Minibinder variants against a bacterial VOC family protein

The target is a bacterial protein of the vicinal oxygen chelate (VOC) family, or possibly one domain of it. The site lies mostly on beta strands, with adjoining loops and a little helix, and mixes aromatic and aliphatic side chains with polar and acidic ones.

Target sequence: MFAHVSIGVKDIRRSVAFYDGVMERLGYERLFGDVEEKFMAYGPEDSFFIINEPLDTTKDVLACNGSHLCIKAQTKEQVDGFYAEALRLGAKDSGAPGIREHYSDDYYAAFIFDPDGHKIEVLARV

The starting minibinder, 66 residues long: GRLTRAEARAKIVEVARQHRQGNGSRLVERSNLGERILDIPPSMSLRDAMVQAFRFLRRVRREQAQ

Predicted starting complex, target first:
């Protein structure tokens, strides 16, 4: 469905330090990007996740209340690793890893807020 | 031969370098299905240019693997 998703970040160097760490725990790598040009892409090649400093510098980067992105993981260990690394890198906790039984018995997820306040969910089907 | 991930990344970096100089780029690659061409105009944003180059080279690499 999504060929890619792009989110705005206030400081690409801060966000790259964060996303390099947490994406490694999911087995995702930088696909392309340029820190000097203020953007970076991560993920698997078929559906990727872009962070960028907006071109319009007259407006603030704002995380939208009520929105979040859900990133696929392969294993519960990857979800655990993502969550632990996110907190180590200063993310705000929004839901510790665990089964979300009201969704299904195999829905293993964690939730954090990234450095700009974007809500990120990581999900593995276990 | 087949285009490696490292070679594809290097081609994307070169697209970015040309774009920063105000130049367009033309990527020409050969796969098992024939010649593939991507023209990137200098008027395209750098981000869009790199997205298009990445998708193009990903397609070429997949065709070469079939």
């Amino acid at each position: 469905m999504f060929a890619h998703v792009s989110i705005g970040v206030k400081d690409i160097r801060r966000s790259v330090a964060f996303y390099d760490g947490v994406m490694e725990r999911l087995g995702y790598e930088r696909l392309f990007g340029d820190v000097e040009e203020k953007f970076m892409a991560y993920g698997p090649e078929d559906s990727f996740f872009i962070i960028n400093e907006p071109l319009d510098t007259t407006k603030d980067v704002l995380a939208c209340n009520g929105s979040h992105l859900c990133i696929k993981a392969q294993t519960k260990e990857q979800v655990d690793g993502f969550y632990a690394e996110a907190l180590r890198l200063g993310a705000k906790d929004s839901g510790a890893p665990g089964i979300r039984e009201h969704y299904s018995d195999d829905y293993y997820a964690a939730f954090i807020f990234d450095p700009d306040g974007h809500k990120i969910e990581v999900l593995a089907r276990v | 031969g087949r285009l490696t991930r490292a070679e594809a990344r290097a081609k994307i970096v070169e697209v970015a370098r040309q774009h920063r100089q105000g130049n367009g780029s033309r990527l020409v690659e050969r796969s098992n299905l024939g010649e593939r061409i991507l023209d990137i105009p200098p008027s395209m944003s750098l981000r869009d240019a790199m997205v298009q180059a990445f998708r193009f080279l990903r397609r070429v690499r997949r065709e070469q693997a079939q």

All structures and changes in binding described here are computed, not measured. Each step mutates the working design, the best variant so far, and is compared with it.

Introduce p.Arg47Asn and p.Met50Phe together in the binder's second helix and what you get is a large improvement in predicted binding. The starting design cannot be placed reliably on the target, so there are no earlier contacts to compare. Now Asn47 hydrogen-bonds to target Ser6, and Phe50 lies against the target's hydrophobic Phe32, Phe39 and Ile50. Neither mutation can be credited alone, and both enter the working design.

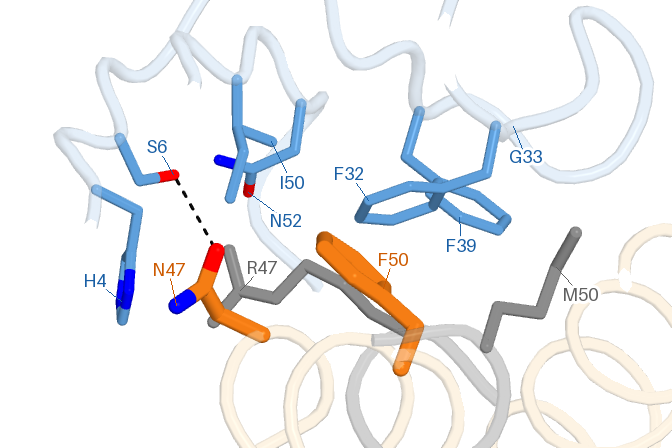
Binder p.Arg47Asn and p.Met50Phe, with old side chains gray, new ones orange and target residues, including Ser6, Phe32, Phe39 and Ile50, blue. Throughout, dashed lines are the polar contacts of just the one model drawn; some don't hold up in repeat predictions, and the text doesn't count them.

For p.Phe54His, further along that helix, the predicted verdict is unfavorable. Phe54 rests against target Leu31, Phe32, Glu45 and Phe48. Histidine keeps those neighbors and adds a hydrogen bond to the Glu45 backbone, while the salt bridges of binder Arg58 and Arg62 shift or break. A polar ring probably suits this largely hydrophobic patch less well, and Phe54 stays.

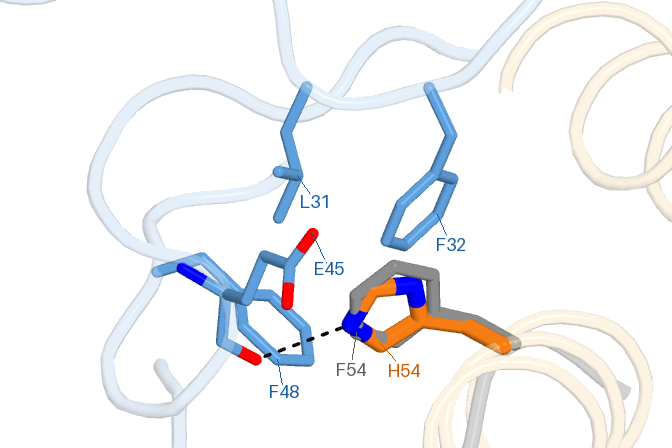
Binder p.Phe54His beside target Leu31, Phe32, Glu45 and Phe48.

The next step, p.Phe50Val, stabilizes the modelled complex. Where phenylalanine reached target Phe32, Phe39 and Ile50, valine meets only Phe39, and binder Arg20 rearranges around target Glu36, Glu37 and Lys38. The bulky ring may have kept the binder from seating comfortably, despite touching more of the target. Val50 is carried forward.

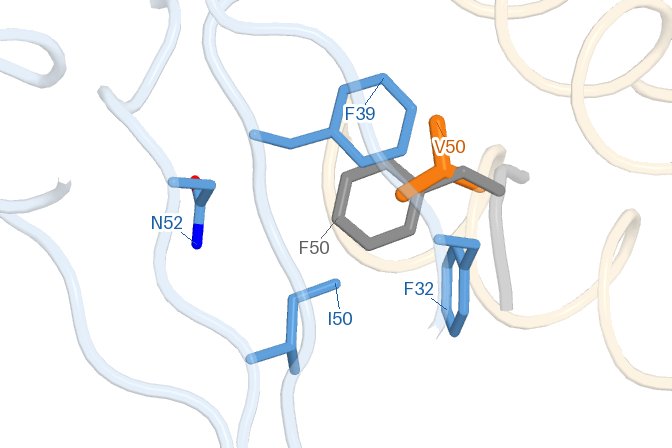
Binder p.Phe50Val with target Phe32, Phe39, Ile50 and Asn52.

With p.Arg9Asn, in the first helix, predicted binding improves. Arg9 only grazed target Leu31 and Phe32, whereas Asn9 sits against Phe32 and hydrogen-bonds to the backbone of target Gly33. A short amide seems better matched to this nearby strand than a long, flexible, charged side chain. Asn9 joins the working design.

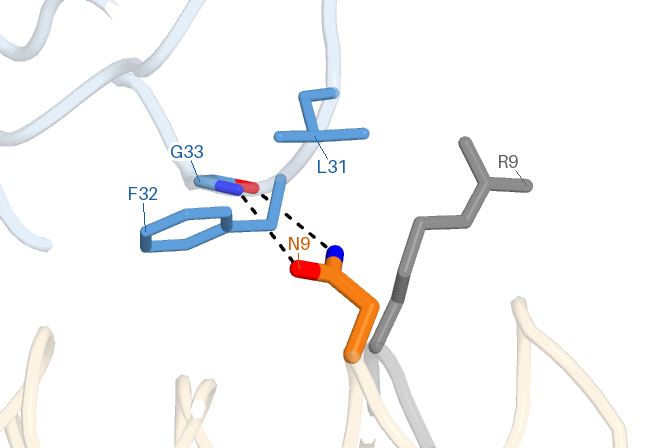
Binder p.Arg9Asn near target Leu31, Phe32 and Gly33.

As a result of p.Val50Thr, computed affinity stays about level. Threonine has nearly the shape of valine and keeps the contact with target Phe39, although binder Asn47 loses a hydrogen bond to target Asn52 and binder Val51 leaves target Ile50. The hydroxyl brings no evident advantage, so Val50 remains.

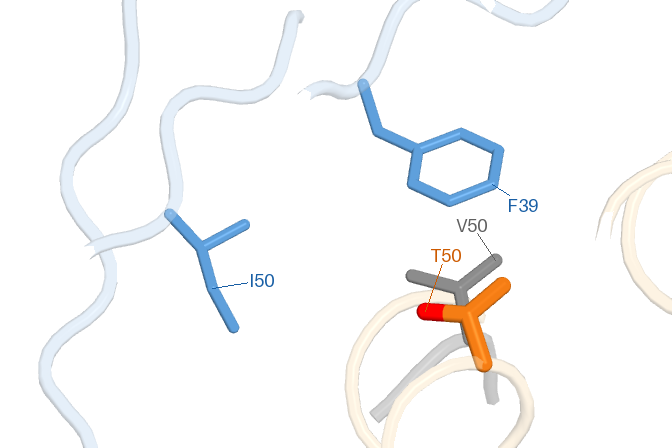
Binder p.Val50Thr with target Phe39 and Ile50.

The p.Phe54Arg variant shows greatly reduced binding in the prediction. Arginine still touches target Phe32 and Phe48 and forms a salt bridge and a backbone hydrogen bond with Glu45, but it gives up Leu31. Binder Asn9 also loses its hold on target Phe32 and Gly33. Charge pairing apparently cannot replace the packing of the ring, and Phe54 is kept.

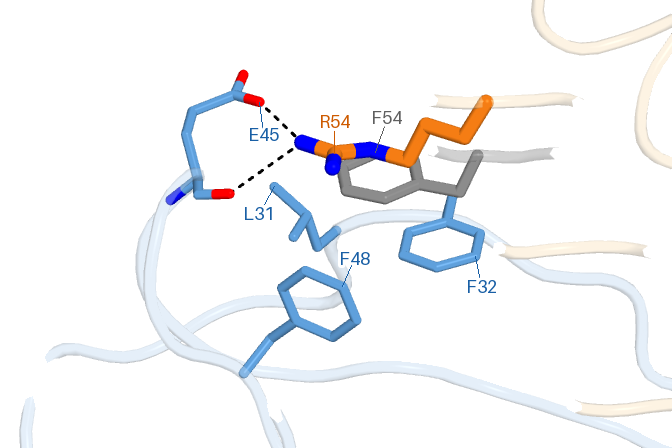
Binder p.Phe54Arg among target Leu31, Phe32, Glu45 and Phe48.

Introduce p.Asn47Val and you get better predicted binding. Asparagine was hydrogen-bonded to target Ser6 and Asn52; valine simply leans on Asn52, and binder Val50 now reaches target Phe32. Those hydrogen bonds may have done little to repay the cost of stripping water from the amide. The working design takes Val47.

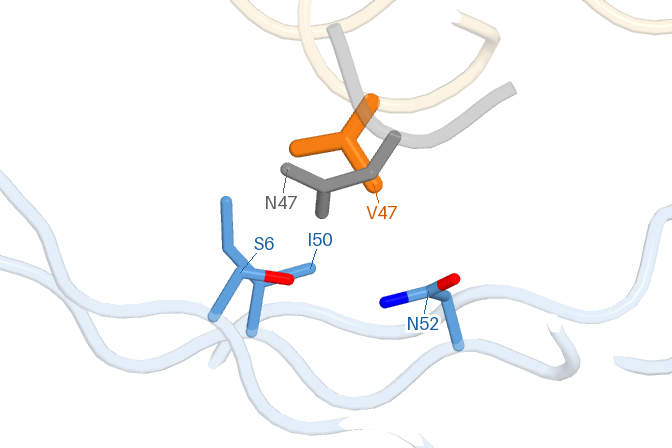
Binder p.Asn47Val beside target Ser6, Ile50 and Asn52.

For p.Phe54Leu, the computed verdict is strongly unfavorable. Leucine retains target Phe32 and Phe48 but no longer meets Leu31 or Glu45, and binder Asn9 and Ile12 both come away from target Phe32. Hydrophobicity alone seems insufficient here, perhaps because it takes a broad, flat ring to span the patch. Phe54 stays.

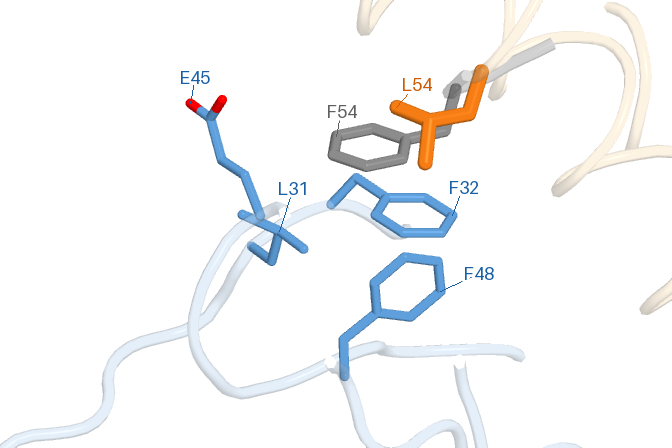
Binder p.Phe54Leu with target Leu31, Phe32, Glu45 and Phe48.

Pairing p.Arg5Leu in the first helix with p.Arg55Phe in the second destabilizes the modelled complex. Arg5 brushed target Arg30 and Leu31, while Leu5 finds no lasting partner. Phe55 trades a hydrogen bond to target His4 for packing against His4 and Phe48, and binder Arg61 loses its salt bridge to target Glu45. Removing two positive charges near an acidic site may be the cost, but the effects of the mutations cannot be separated. Neither is kept.

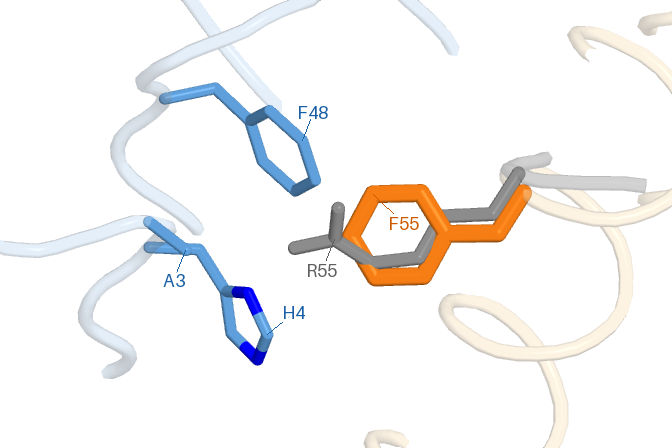
Binder p.Arg55Phe near target Ala3, His4 and Phe48.

With p.Val50Ile, predicted binding roughly holds. Valine was touching target Phe32 and Phe39, and isoleucine touches only Phe39. Valine, threonine and isoleucine thus fare alike, which suggests that a modest, beta-branched side chain is enough at this position. Val50 remains.

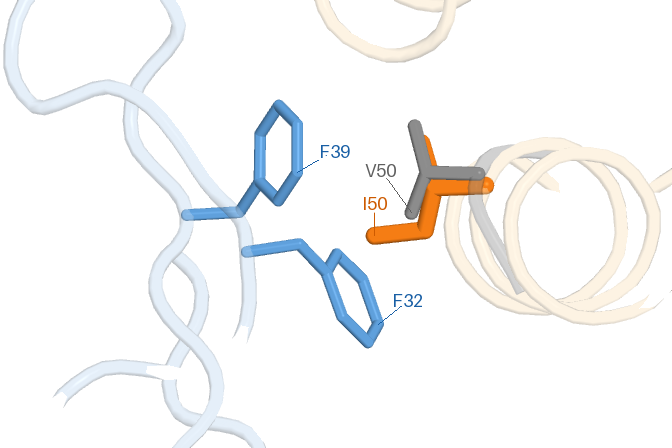
Binder p.Val50Ile beside target Phe32 and Phe39.

As a result of p.Phe54Trp, expected affinity decreases. Tryptophan contacts target Leu31, Phe32, Glu45 and Phe48 just as phenylalanine does, so its own contacts do not explain the loss. The larger ring may disturb its neighbors: binder Arg58 switches its salt bridge from target Asp46 to Glu45, and binder Arg61 loses its bridge to Glu45. The working design keeps Phe54.

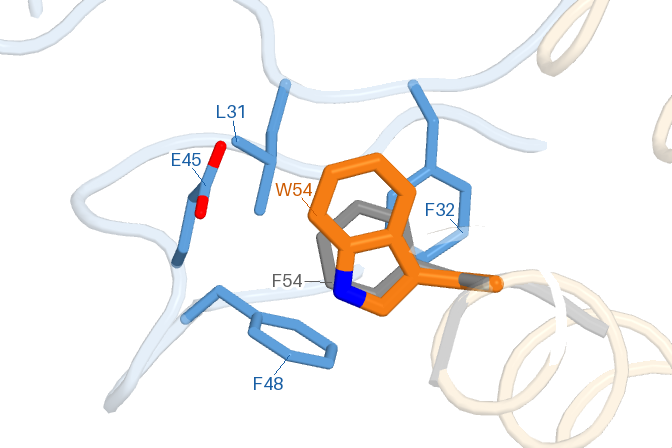
Binder p.Phe54Trp among target Leu31, Phe32, Glu45 and Phe48.

The p.Val47Leu variant shows essentially unchanged binding in the model. Leucine exchanges valine's contact with target Asn52 for Ser6 and Ile50, while binder Arg20 and Val50 give up some packing. Gains and losses plausibly cancel, and Val47 stays.

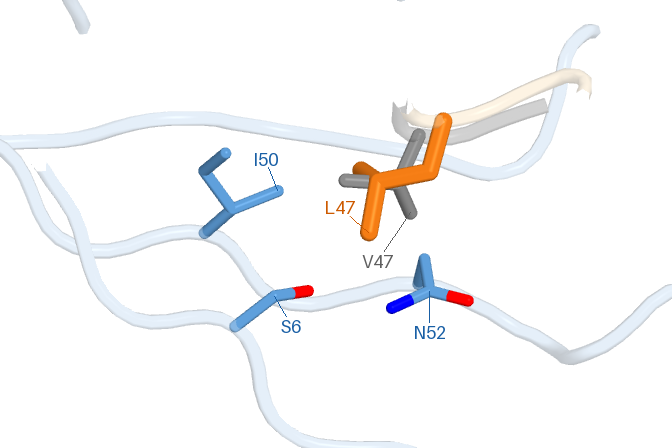
Binder p.Val47Leu with target Ser6, Ile50 and Asn52.

Introduce p.His19Leu in the first helix and what you get is an improvement in predicted binding. Histidine scarcely reached Leu55, on a target loop, whereas leucine settles against it. Binder Val47 also shifts from target Asn52 to Ile50. The new pairing of aliphatic side chains is a likely source of the gain, and Leu19 is carried forward.

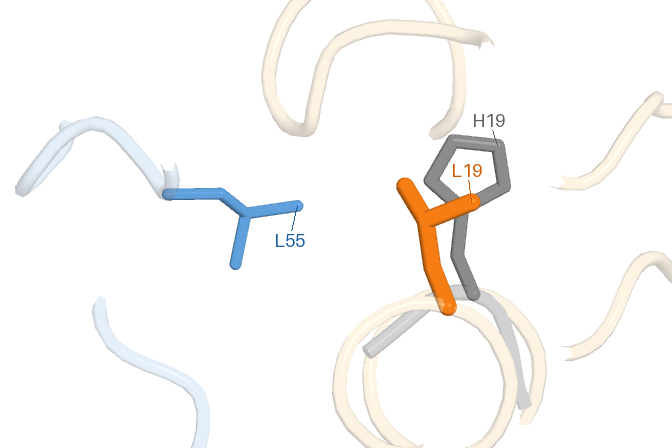
Binder p.His19Leu beside target Leu55.

For p.Val47Pro, the predicted verdict is about neutral. Proline rests on target Asn52 where valine rested on Ile50. It often disrupts a helix, but here it seems to serve as another compact nonpolar residue. With no clear gain, Val47 is retained.

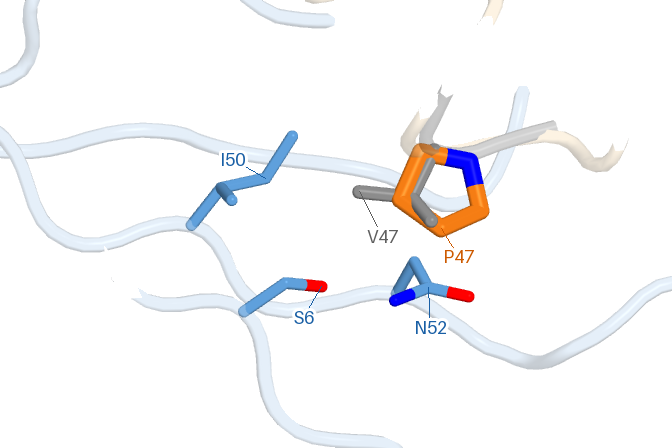
Binder p.Val47Pro near target Ser6, Ile50 and Asn52.

The mutation p.Ala16Phe, in the first helix, severely destabilizes the modelled complex. Both residues contact target Glu37 and Phe39, but with the ring in place, binder Leu19 leaves target Leu55, binder Val47 leaves target Ile50, and binder Arg20 loses its hydrogen bond to the Glu37 backbone. There is probably little room here, so that a ring wedges the surfaces apart. Ala16 stays.

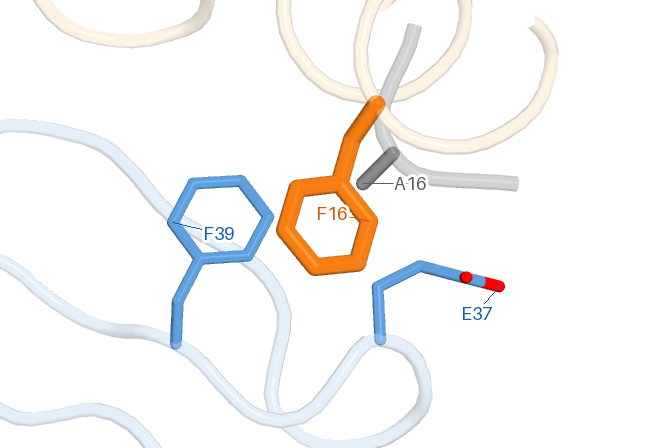
Binder p.Ala16Phe with target Glu37 and Phe39.

With p.Val13Leu, one turn earlier in the same helix, predicted binding worsens. Valine touches only target Asp34, while leucine also reaches Gly33, Glu37 and Phe39, and binder Arg20 loses contact with target Leu55. The extra contacts may reflect crowding in a partly acidic spot. Val13 is kept.

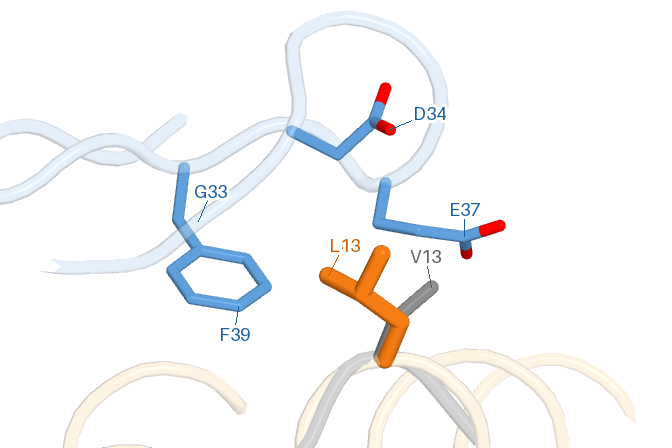
Binder p.Val13Leu among target Gly33, Asp34, Glu37 and Phe39.

As a result of p.Arg55Glu, computed affinity decreases. In the working design Arg55 only skims target Ala3, and glutamate lightly touches target Glu45 and Phe48. Meanwhile binder Arg58 and Arg62 lose their salt bridges to target Asp46. A negative charge probably repels this acidic loop and competes for the binder's own arginines, and Arg55 remains.

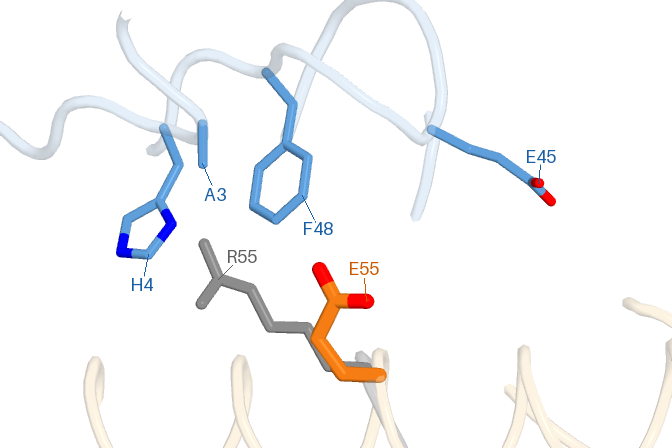
Binder p.Arg55Glu near target Ala3, His4, Glu45 and Phe48.

The best design overall carries p.Arg9Asn, p.His19Leu, p.Arg47Val and p.Met50Val relative to the start. It is predicted to bind far better than the starting design, and its interface is modelled with confidence.

Its sequence: GRLTRAEANAKIVEVARQLRQGNGSRLVERSNLGERILDIPPSMSLVDAVVQAFRFLRRVRREQAQ

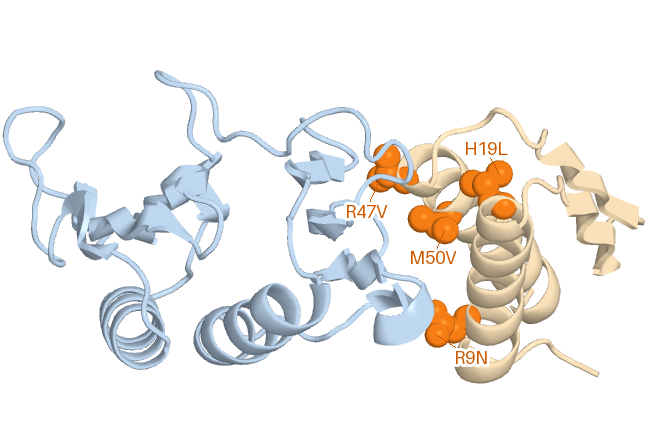
The whole final complex, with the target pale blue, the binder pale orange and the side chains that differ from the start as orange spheres.

The predictions favor two helices covering the target's Phe32, Phe39, Phe48 and Ile50 with side chains of well-matched size. On the binder's second helix, position 54 prefers phenylalanine to every alternative tried. Position 50 does best with a modest, beta-branched residue, and position 47 with a nonpolar one, whether valine, leucine or proline. On the first helix, they favor asparagine at 9 to meet the target backbone, the small Val13 and Ala16 where space appears tight, and leucine at 19 against target Leu55. Binder Ile12, Leu46 and Val51 complete the hydrophobic face, though they were not varied.

Around that face, the modelled interface pairs binder Arg17 and Arg20 with target Glu37, and binder Arg58, Arg61 and Arg62 with the target's Glu45 and Asp46 loop; these arginines were also left untested. On the binder, the predictions argue against extra bulk at 13 and 16, a phenyl ring at 50, a negative charge at 55, and trading nonpolar packing at 47 or 54 for polar bonds.